# Editing a minibinder against an alginate biosynthesis regulatory protein

A leucine sits at the heart of this site, on a helix it shares with acidic side chains. The target is an alginate biosynthesis regulatory protein from the Bacteroidota/Chlorobiota group, possibly one domain of it, and the binder is a helical protein of 89 residues. All structures and binding effects here are computed, not measured.

Target sequence: MPMRCLVVDDEPLARERLRALLDEADEDVEVVAEAEGGKEAVSLIHDREPSVVFLDVQMPVLGGFDVVDLLPEPGQRPHIVFVTAYDEYAIQAFEARALDYLTKPVRLERLNKTLGRVQDALANDDAREQENLDDLRDSRQDQALKRLTVHVGHRLRVVPLEEVRWIEADEGFVFAHTEGGRYRTDFTLEELESRLPPTRFVRVHRSTIVNLDAAYELVPEPAGTATLRLQDGTEVKVARRRTDDVRSAIGG

Starting binder: SSEEALRAIDEHNDDAPDAMVEFFRRMFRVLGRLGGPEAFAAFLDLLQDSGKLDRVEALFRNGQGREAWRYLIREFFRFLAEEEARRRR

Co-folded model of the target and the binder:
């Protein structure tokens, strides 16, 4: 079954050359559309749902990196392969989580390597999706994390949930606050909210989860928000739409 | 600045979904490159004055992130077209 791809470049000859190479490639590729610019590329990605996009970096108005910024998160977007006359964008391509980065003129052997990587990524997407479904079934029988792994320097430490007082997102990291200190974890707040026992942990703000065993006092504030005081004197903000949930959790 | 605009979104929508905030962060990065600092306020005013920001939040909260993305992209490109026309004067 062919890879469905979109070719994006503002130069018609560049698109023609890439199509010719794709026709000669080892992998079976279907070019489902072409785009002359970033706006059209974003629209076609939505309308045609390609698996991979060959994306020129420098285009008028909206360049290739702008296109990526206007797409959904990785995992909900096609795989990106940048194609450009300039070889200095490799770091930016890595930071944009592109699958690969090709310099013009594109050579068939290099393209075949890239297509092999695309095929591997598509196969891994399918395997990861099946693994996630199996994990969801297993989690119905064991619904909660029993302990939290944190970083202490280059070591990993296992912390019982009873020792975690509250958790915050700060500067792109997630930290667990314990009596022993504040430690980074590799979990996101979304993962922790879904996997921590809801009878013991409640998300009070987009950046904050609190262990209810550490809660001391809920203080209503104007405009429907609240302040939650912890037993150690820490105060955390409770968002308006979460105040009723927090009140229910501490009362029940 | 883009951080001020993001803070205004959070205050307007009260604990806005993470996916919404992150998508706006990327849109503002593009907008800042194309339209400069004043474009942030203008785009945000457009979304707030028309009630579109609340609609976007509702879509994200209902698990309709792709529909929210489609909606925002249309508004974003409309805004860019109007800004380009304004600058040709």

Target Leu70 is surrounded by Phe23 and Val30 from binder helix 2 and by Ile73, Phe76 and Phe77 from helix 5. Binder Arg26, Arg29 and Arg33 form salt bridges with target Glu73, Asp69 and Asp66, respectively. Binder Asp10, Asp14 and Asp15 reach a basic patch around target Arg206 and Arg240.

Each variant is made from the best binder so far, the incumbent, and compared with it.

## Glutamate 22 to arginine

Binder Glu22, in helix 2, only grazes target Glu73. Reversing its charge is predicted to be severely damaging. The variant cannot be placed reliably on the target, so contacts offer no explanation.

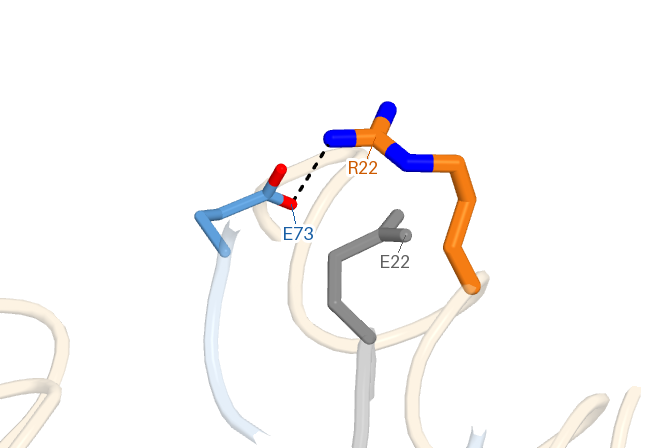
Glutamate 22 to arginine beside target Glu73, with the old side chain gray, the new one orange and the target's residues blue. Throughout, dashed lines are the polar contacts of just the one model drawn; the text counts only contacts that most of the models share.

## Arginine 29 to valine

Binder Arg29, in helix 2, lies against target Asp69 and forms a salt bridge with it. Valine is predicted to destabilize the complex greatly. No dependable binding mode emerges, plausibly because a short, uncharged side chain cannot replace that pairing.

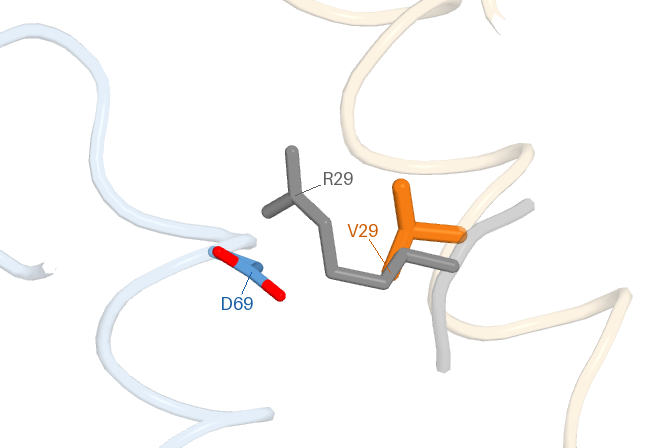
Arginine 29 to valine, with target Asp69.

## Aspartate 14 to glutamate

Binder Asp14, in a loop, rests on target Arg240 and hydrogen-bonds to its backbone. Lengthening it is predicted to be advantageous, and this variant becomes the incumbent.

Glu14 forms a salt bridge with target Lys237, touches Ala239 and makes a backbone hydrogen bond to Arg206, while binder Asp15 loses its hydrogen bond to that arginine. Farther away, binder Trp69 gains contact with target Ile45, and binder Arg70 pairs with target Glu49. The extra methylene probably brings the carboxylate within reach of the lysine.

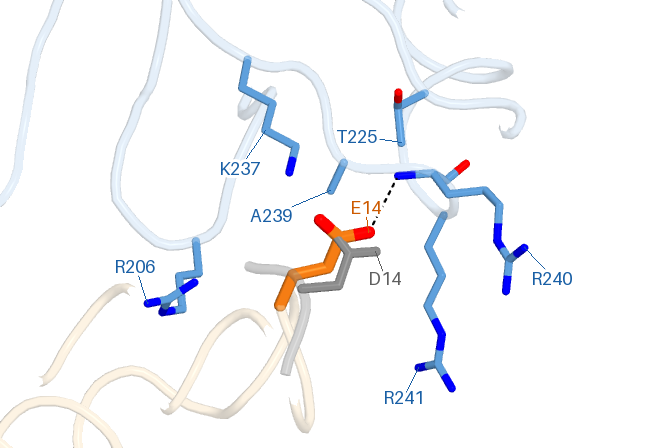
Aspartate 14 to glutamate, with target Arg206, Lys237, Ala239 and Arg240.

## Alanine 19 to glutamate

Binder Ala19, in helix 2, has no consistent partner. Glutamate is predicted to be tolerated, without clear benefit, so the incumbent stays. Glu19 hydrogen-bonds to target Gln76 and binder Leu34 meets target Val61, but binder Glu14 loses its backbone bond to target Arg206. These changes may cancel.

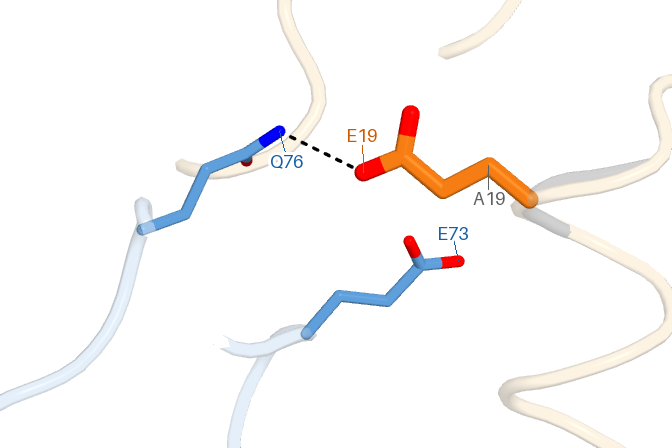
Alanine 19 to glutamate near target Glu73 and Gln76, with the old binder superposed on the new pose.

## Leucine 6 to tyrosine, valine 21 to tryptophan, tryptophan 69 to tyrosine

Binder Leu6 in helix 1 brushes target Arg206, and Val21 in helix 2 rests against it. In helix 5, Trp69 contacts target Ile45, His46, Leu71 and Pro72 and hydrogen-bonds to the Leu70 backbone. Together, the edits are predicted to be damaging.

Neither Tyr6 nor Trp21 holds a contact, and Tyr69 retains only target Leu71 and Pro72. Binder Glu14 and Arg66 also lose hydrogen bonds. The larger indole may fit position 69 better, though no edit is tested alone.

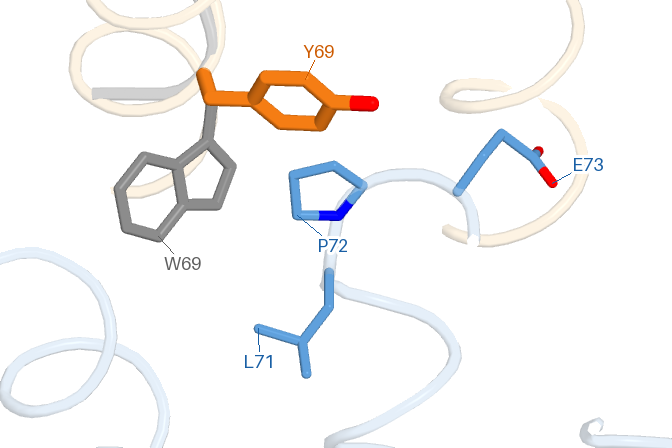
Tryptophan 69 to tyrosine near target Leu71, Pro72 and Glu73, with the old binder superposed on the new pose.

## Aspartate 18 to asparagine, arginine 25 to glutamine, valine 30 to leucine

Along binder helix 2, Asp18 pairs with target Arg203 close to the like-charged Glu190, Arg25 grazes target Gly172, and Val30 sits against target Asp66 and Leu70. This combination is predicted to destabilize the complex severely, and it yields no reliable pose. Leucine may crowd the central contact, or the lost salt bridge may matter; the effects cannot be separated.

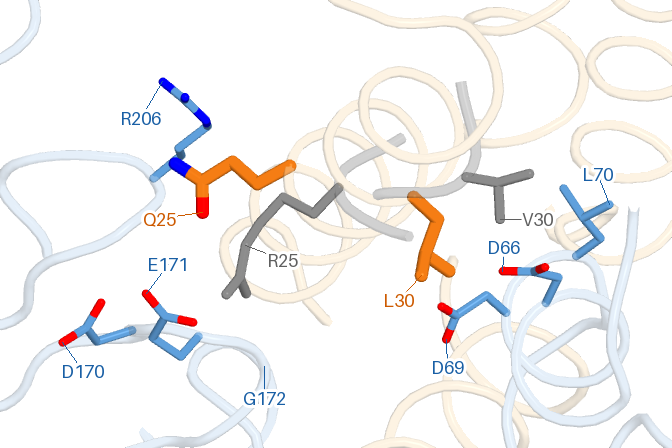
Valine 30 to leucine and arginine 25 to glutamine, superposed on the earlier pose, with target Asp66, Leu70 and Gly172.

## Glutamate 22 to glutamine, arginine 25 to alanine, arginine 26 to asparagine

Binder Glu22 and Arg25 lightly touch target Glu73 and Gly172, respectively. Their helix neighbor Arg26 pairs with target Glu73, lies against Asp69 and hydrogen-bonds to the backbones of Asp69 and Leu71. The variant is predicted to be strongly damaging.

Asn26 keeps only the packing against target Asp69, Gln22 and Ala25 have no lasting contacts, and binder Glu14 and Arg66 lose hydrogen bonds. Losing the reach and charge of Arg26 is a likely cause, although that edit is not isolated.

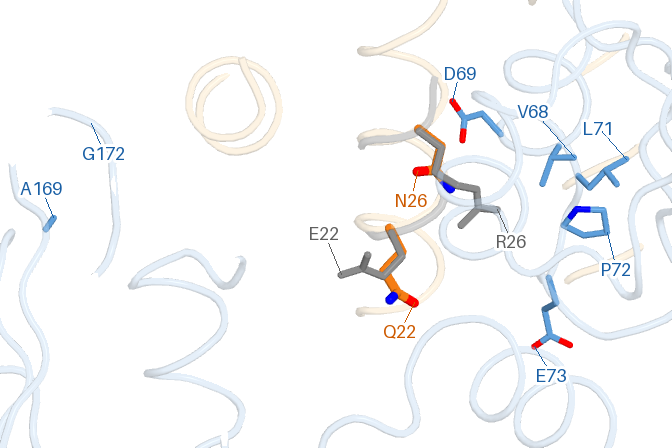
Arginine 26 to asparagine and glutamate 22 to glutamine, with target Asp69, Leu71 and Glu73.

## Arginine 25 to glutamate, arginine 26 to methionine, arginine 70 to aspartate

Binder Arg25 skims target Gly172, while Arg26 engages target Asp69, Leu71 and Glu73. In helix 5, Arg70 rests on target His46 and pairs with Glu49. Replacing all three is predicted to destabilize the complex greatly. No trustworthy pose results. Trading positive charges for neutral or negative ones probably suits this acidic surface poorly.

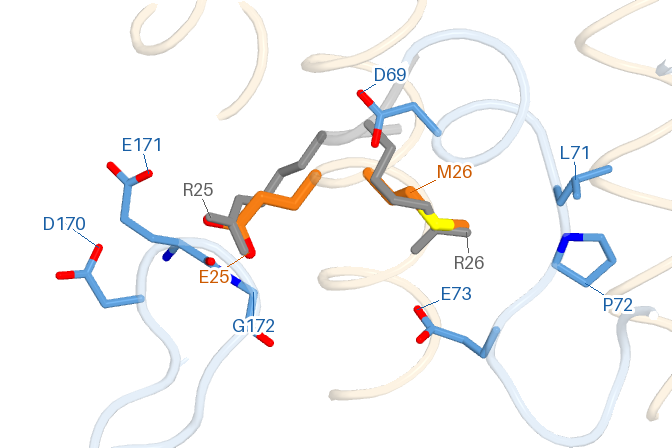
Arginine 26 to methionine and arginine 25 to glutamate, superposed on the earlier pose, with target Asp69, Glu73 and Gly172.

## Arginine 66 to phenylalanine

Binder Arg66, in helix 5, hydrogen-bonds to the backbone of target Gln76. An aromatic ring here is predicted to be damaging. Phe66 settles against target His46, but binder Trp69 loses target Ile45, and binder Asp15 and Arg70 lose salt bridges to target Arg242 and Glu49. The new packing apparently cannot replace what a polar, charged side chain provides.

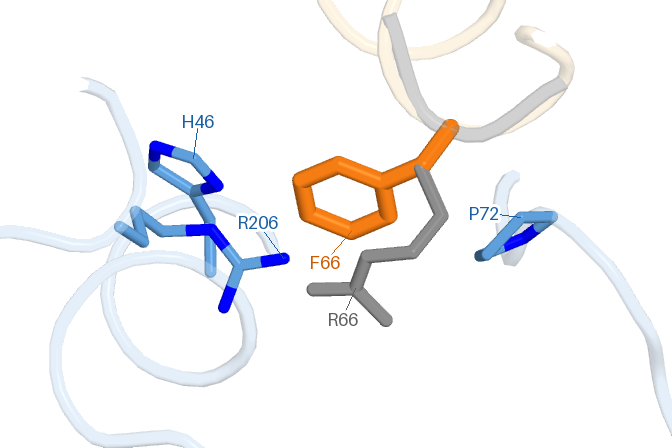
Arginine 66 to phenylalanine near target His46 and Pro72, with the old binder superposed on the new pose.

## Glutamate 22 to arginine, phenylalanine 28 to glutamine, glycine 65 to threonine

In binder helix 2, Glu22 grazes target Glu73 and Phe28 has no regular partner. Gly65, in helix 5, just reaches target Gln76. The set is predicted to stabilize the complex, and all three edits join Glu14 in the new incumbent.

Arg22 lies against target Glu73 in a salt bridge, Gln28 makes no steady contact, and Thr65 still only brushes target Gln76. Binder Leu34 gains target Val61, while binder Glu14 and Arg66 lose their hydrogen bonds to target Arg206 and Gln76.

It is tempting to credit the salt bridge, yet Arg22 alone is predicted to be severely damaging in the starting binder. Its effect seems to depend on Glu14, Gln28 or Thr65, and the contacts do not reveal which.

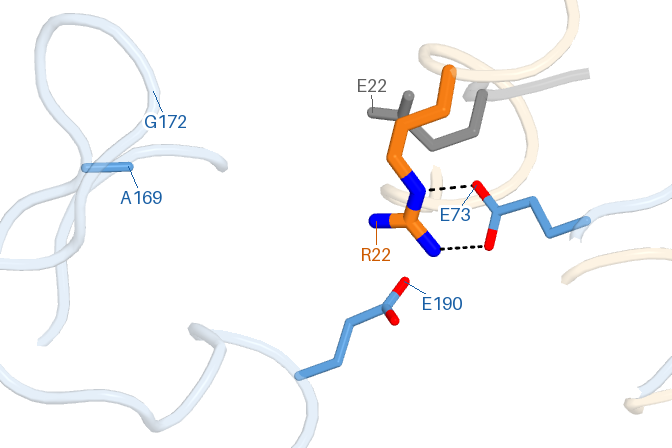
Glutamate 22 to arginine, with target Glu73, Ala169, Gly172 and Glu190.

## Glutamine 48 to glutamate, glutamine 64 to arginine, arginine 66 to phenylalanine

Binder Gln48 in helix 3 and Gln64 in a loop lack stable target contacts, and Arg66 now merely grazes target Glu49. These edits are predicted to destabilize the complex. Glu48 and Arg64 remain unengaged, Phe66 leans on target Glu49, and binder Asp15 gains contact with target Ala239. A nonpolar ring is probably a poorer neighbor for a carboxylate than arginine is.

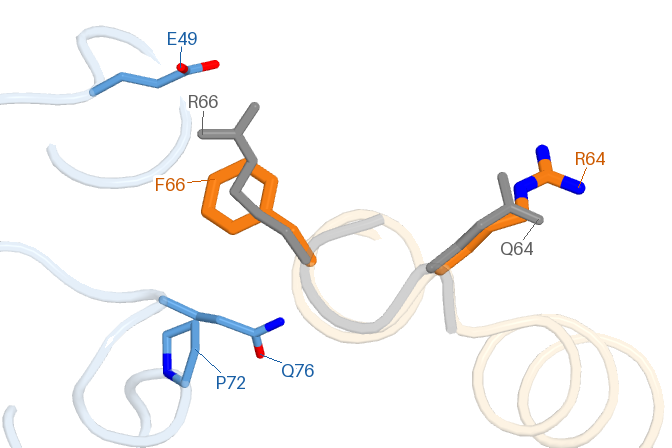
Arginine 66 to phenylalanine and glutamine 64 to arginine, with target Glu49, Pro72 and Gln76.

## Histidine 12 to isoleucine, glutamine 48 to glutamate, arginine 66 to phenylalanine

Binder His12, in helix 1, and Gln48 have no steady partners, while Arg66 brushes target Glu49. The combined change is predicted to be damaging. Among the new side chains, only Phe66 engages the target, at Pro72. Its recurrence makes it a suspect, but this variant cannot assign the loss.

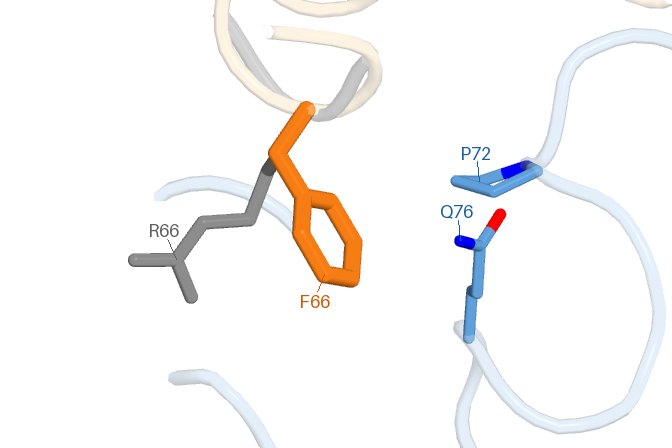
Arginine 66 to phenylalanine near target Pro72 and Gln76, with the old binder superposed on the new pose.

## Arginine 66 to phenylalanine, alone in the current incumbent

Here only binder Arg66 changes, with its light touch on target Glu49. The edit is predicted to destabilize the complex, and Phe66 finds no lasting contact. This edit could therefore account for the two preceding losses. Because the incumbent already lacks the bond to target Gln76, arginine's value may lie in its charge or its compatibility with water.

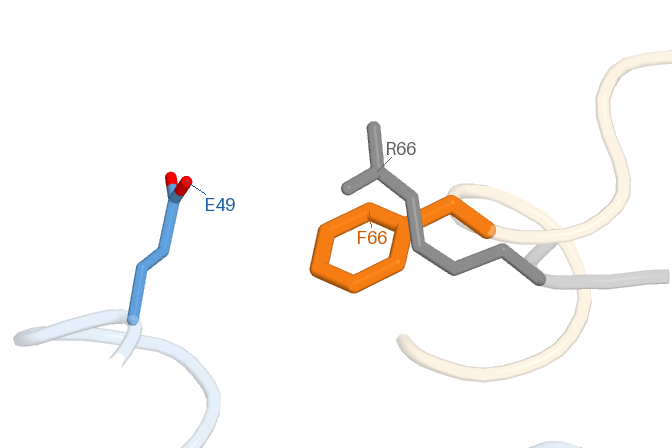
Arginine 66 to phenylalanine, with target Glu49.

## Leucine 6 to glutamate, glutamate 57 to alanine, leucine 72 to isoleucine

Binder Leu6, Glu57 and Leu72, in helices 1, 4 and 5, hold no steady target contacts in the incumbent. Their replacement is predicted to be tolerated but neutral, and is not carried forward. Glu6 grazes target Arg206 and Ser207, Ala57 and Ile72 stay unengaged, and binder Thr65 settles against target Gln76. The edited positions appear peripheral to the interface.

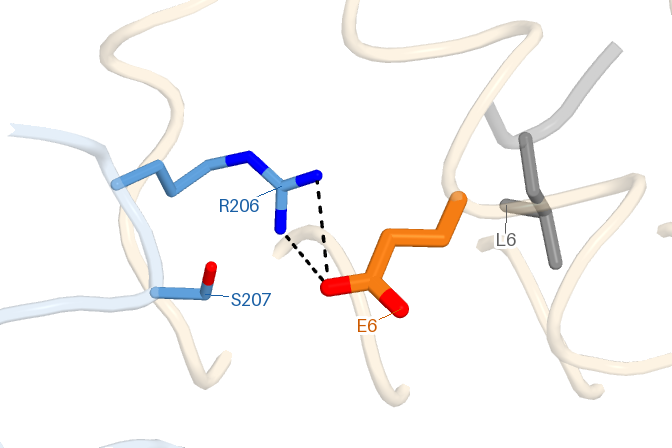
Leucine 6 to glutamate near target Arg206 and Ser207, with the old binder superposed on the new pose.

## The resulting design

The best design carries aspartate 14 to glutamate, glutamate 22 to arginine, phenylalanine 28 to glutamine and glycine 65 to threonine. Together they are predicted to stabilize the complex greatly relative to the start, and the interface is modelled with confidence.

Final binder: SSEEALRAIDEHNEDAPDAMVRFFRRMQRVLGRLGGPEAFAAFLDLLQDSGKLDRVEALFRNGQTREAWRYLIREFFRFLAEEEARRRR

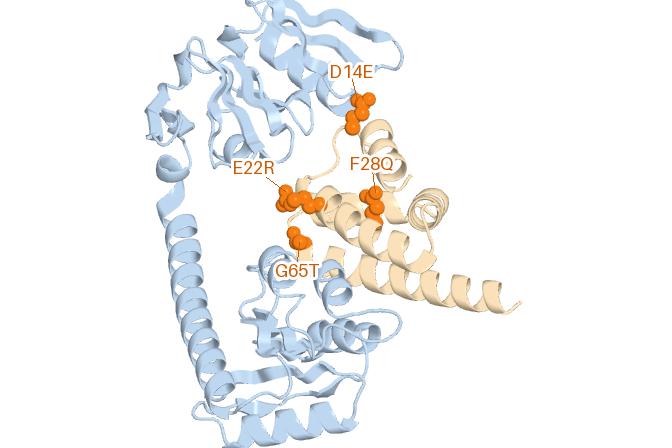
The whole final complex, with the target pale blue, the binder pale orange and side chains that differ from the start as orange spheres.

## What this target wants from a binder

The predictions favor a hydrophobic center bordered by positive charge. Binder Phe23, Val30, Ile73 and Phe76 cover target Leu70. Binder Leu34 meets target Val61, and binder Phe77 meets target Lys39, Val42 and Leu62. At binder position 69, tryptophan spans target His46, Leu71 and Pro72 while hydrogen-bonding to the Leu70 backbone. Most of these positions are never edited, so their roles rest on modelled contacts.

Around that center, long basic side chains are favored: binder Arg22 and Arg26 for target Glu73, Arg29 for target Asp69, Arg33 for target Asp66, and Arg70 for target His46. Arg22 is favored only alongside the other retained edits. Glutamate is preferred to aspartate at binder position 14, although it is not among the final interface's main contacts.

The predictions argue against removing binder Arg29, against combinations that replace Arg26, Val30 or Trp69, and against phenylalanine at position 66, even where the arginine there seems to do little.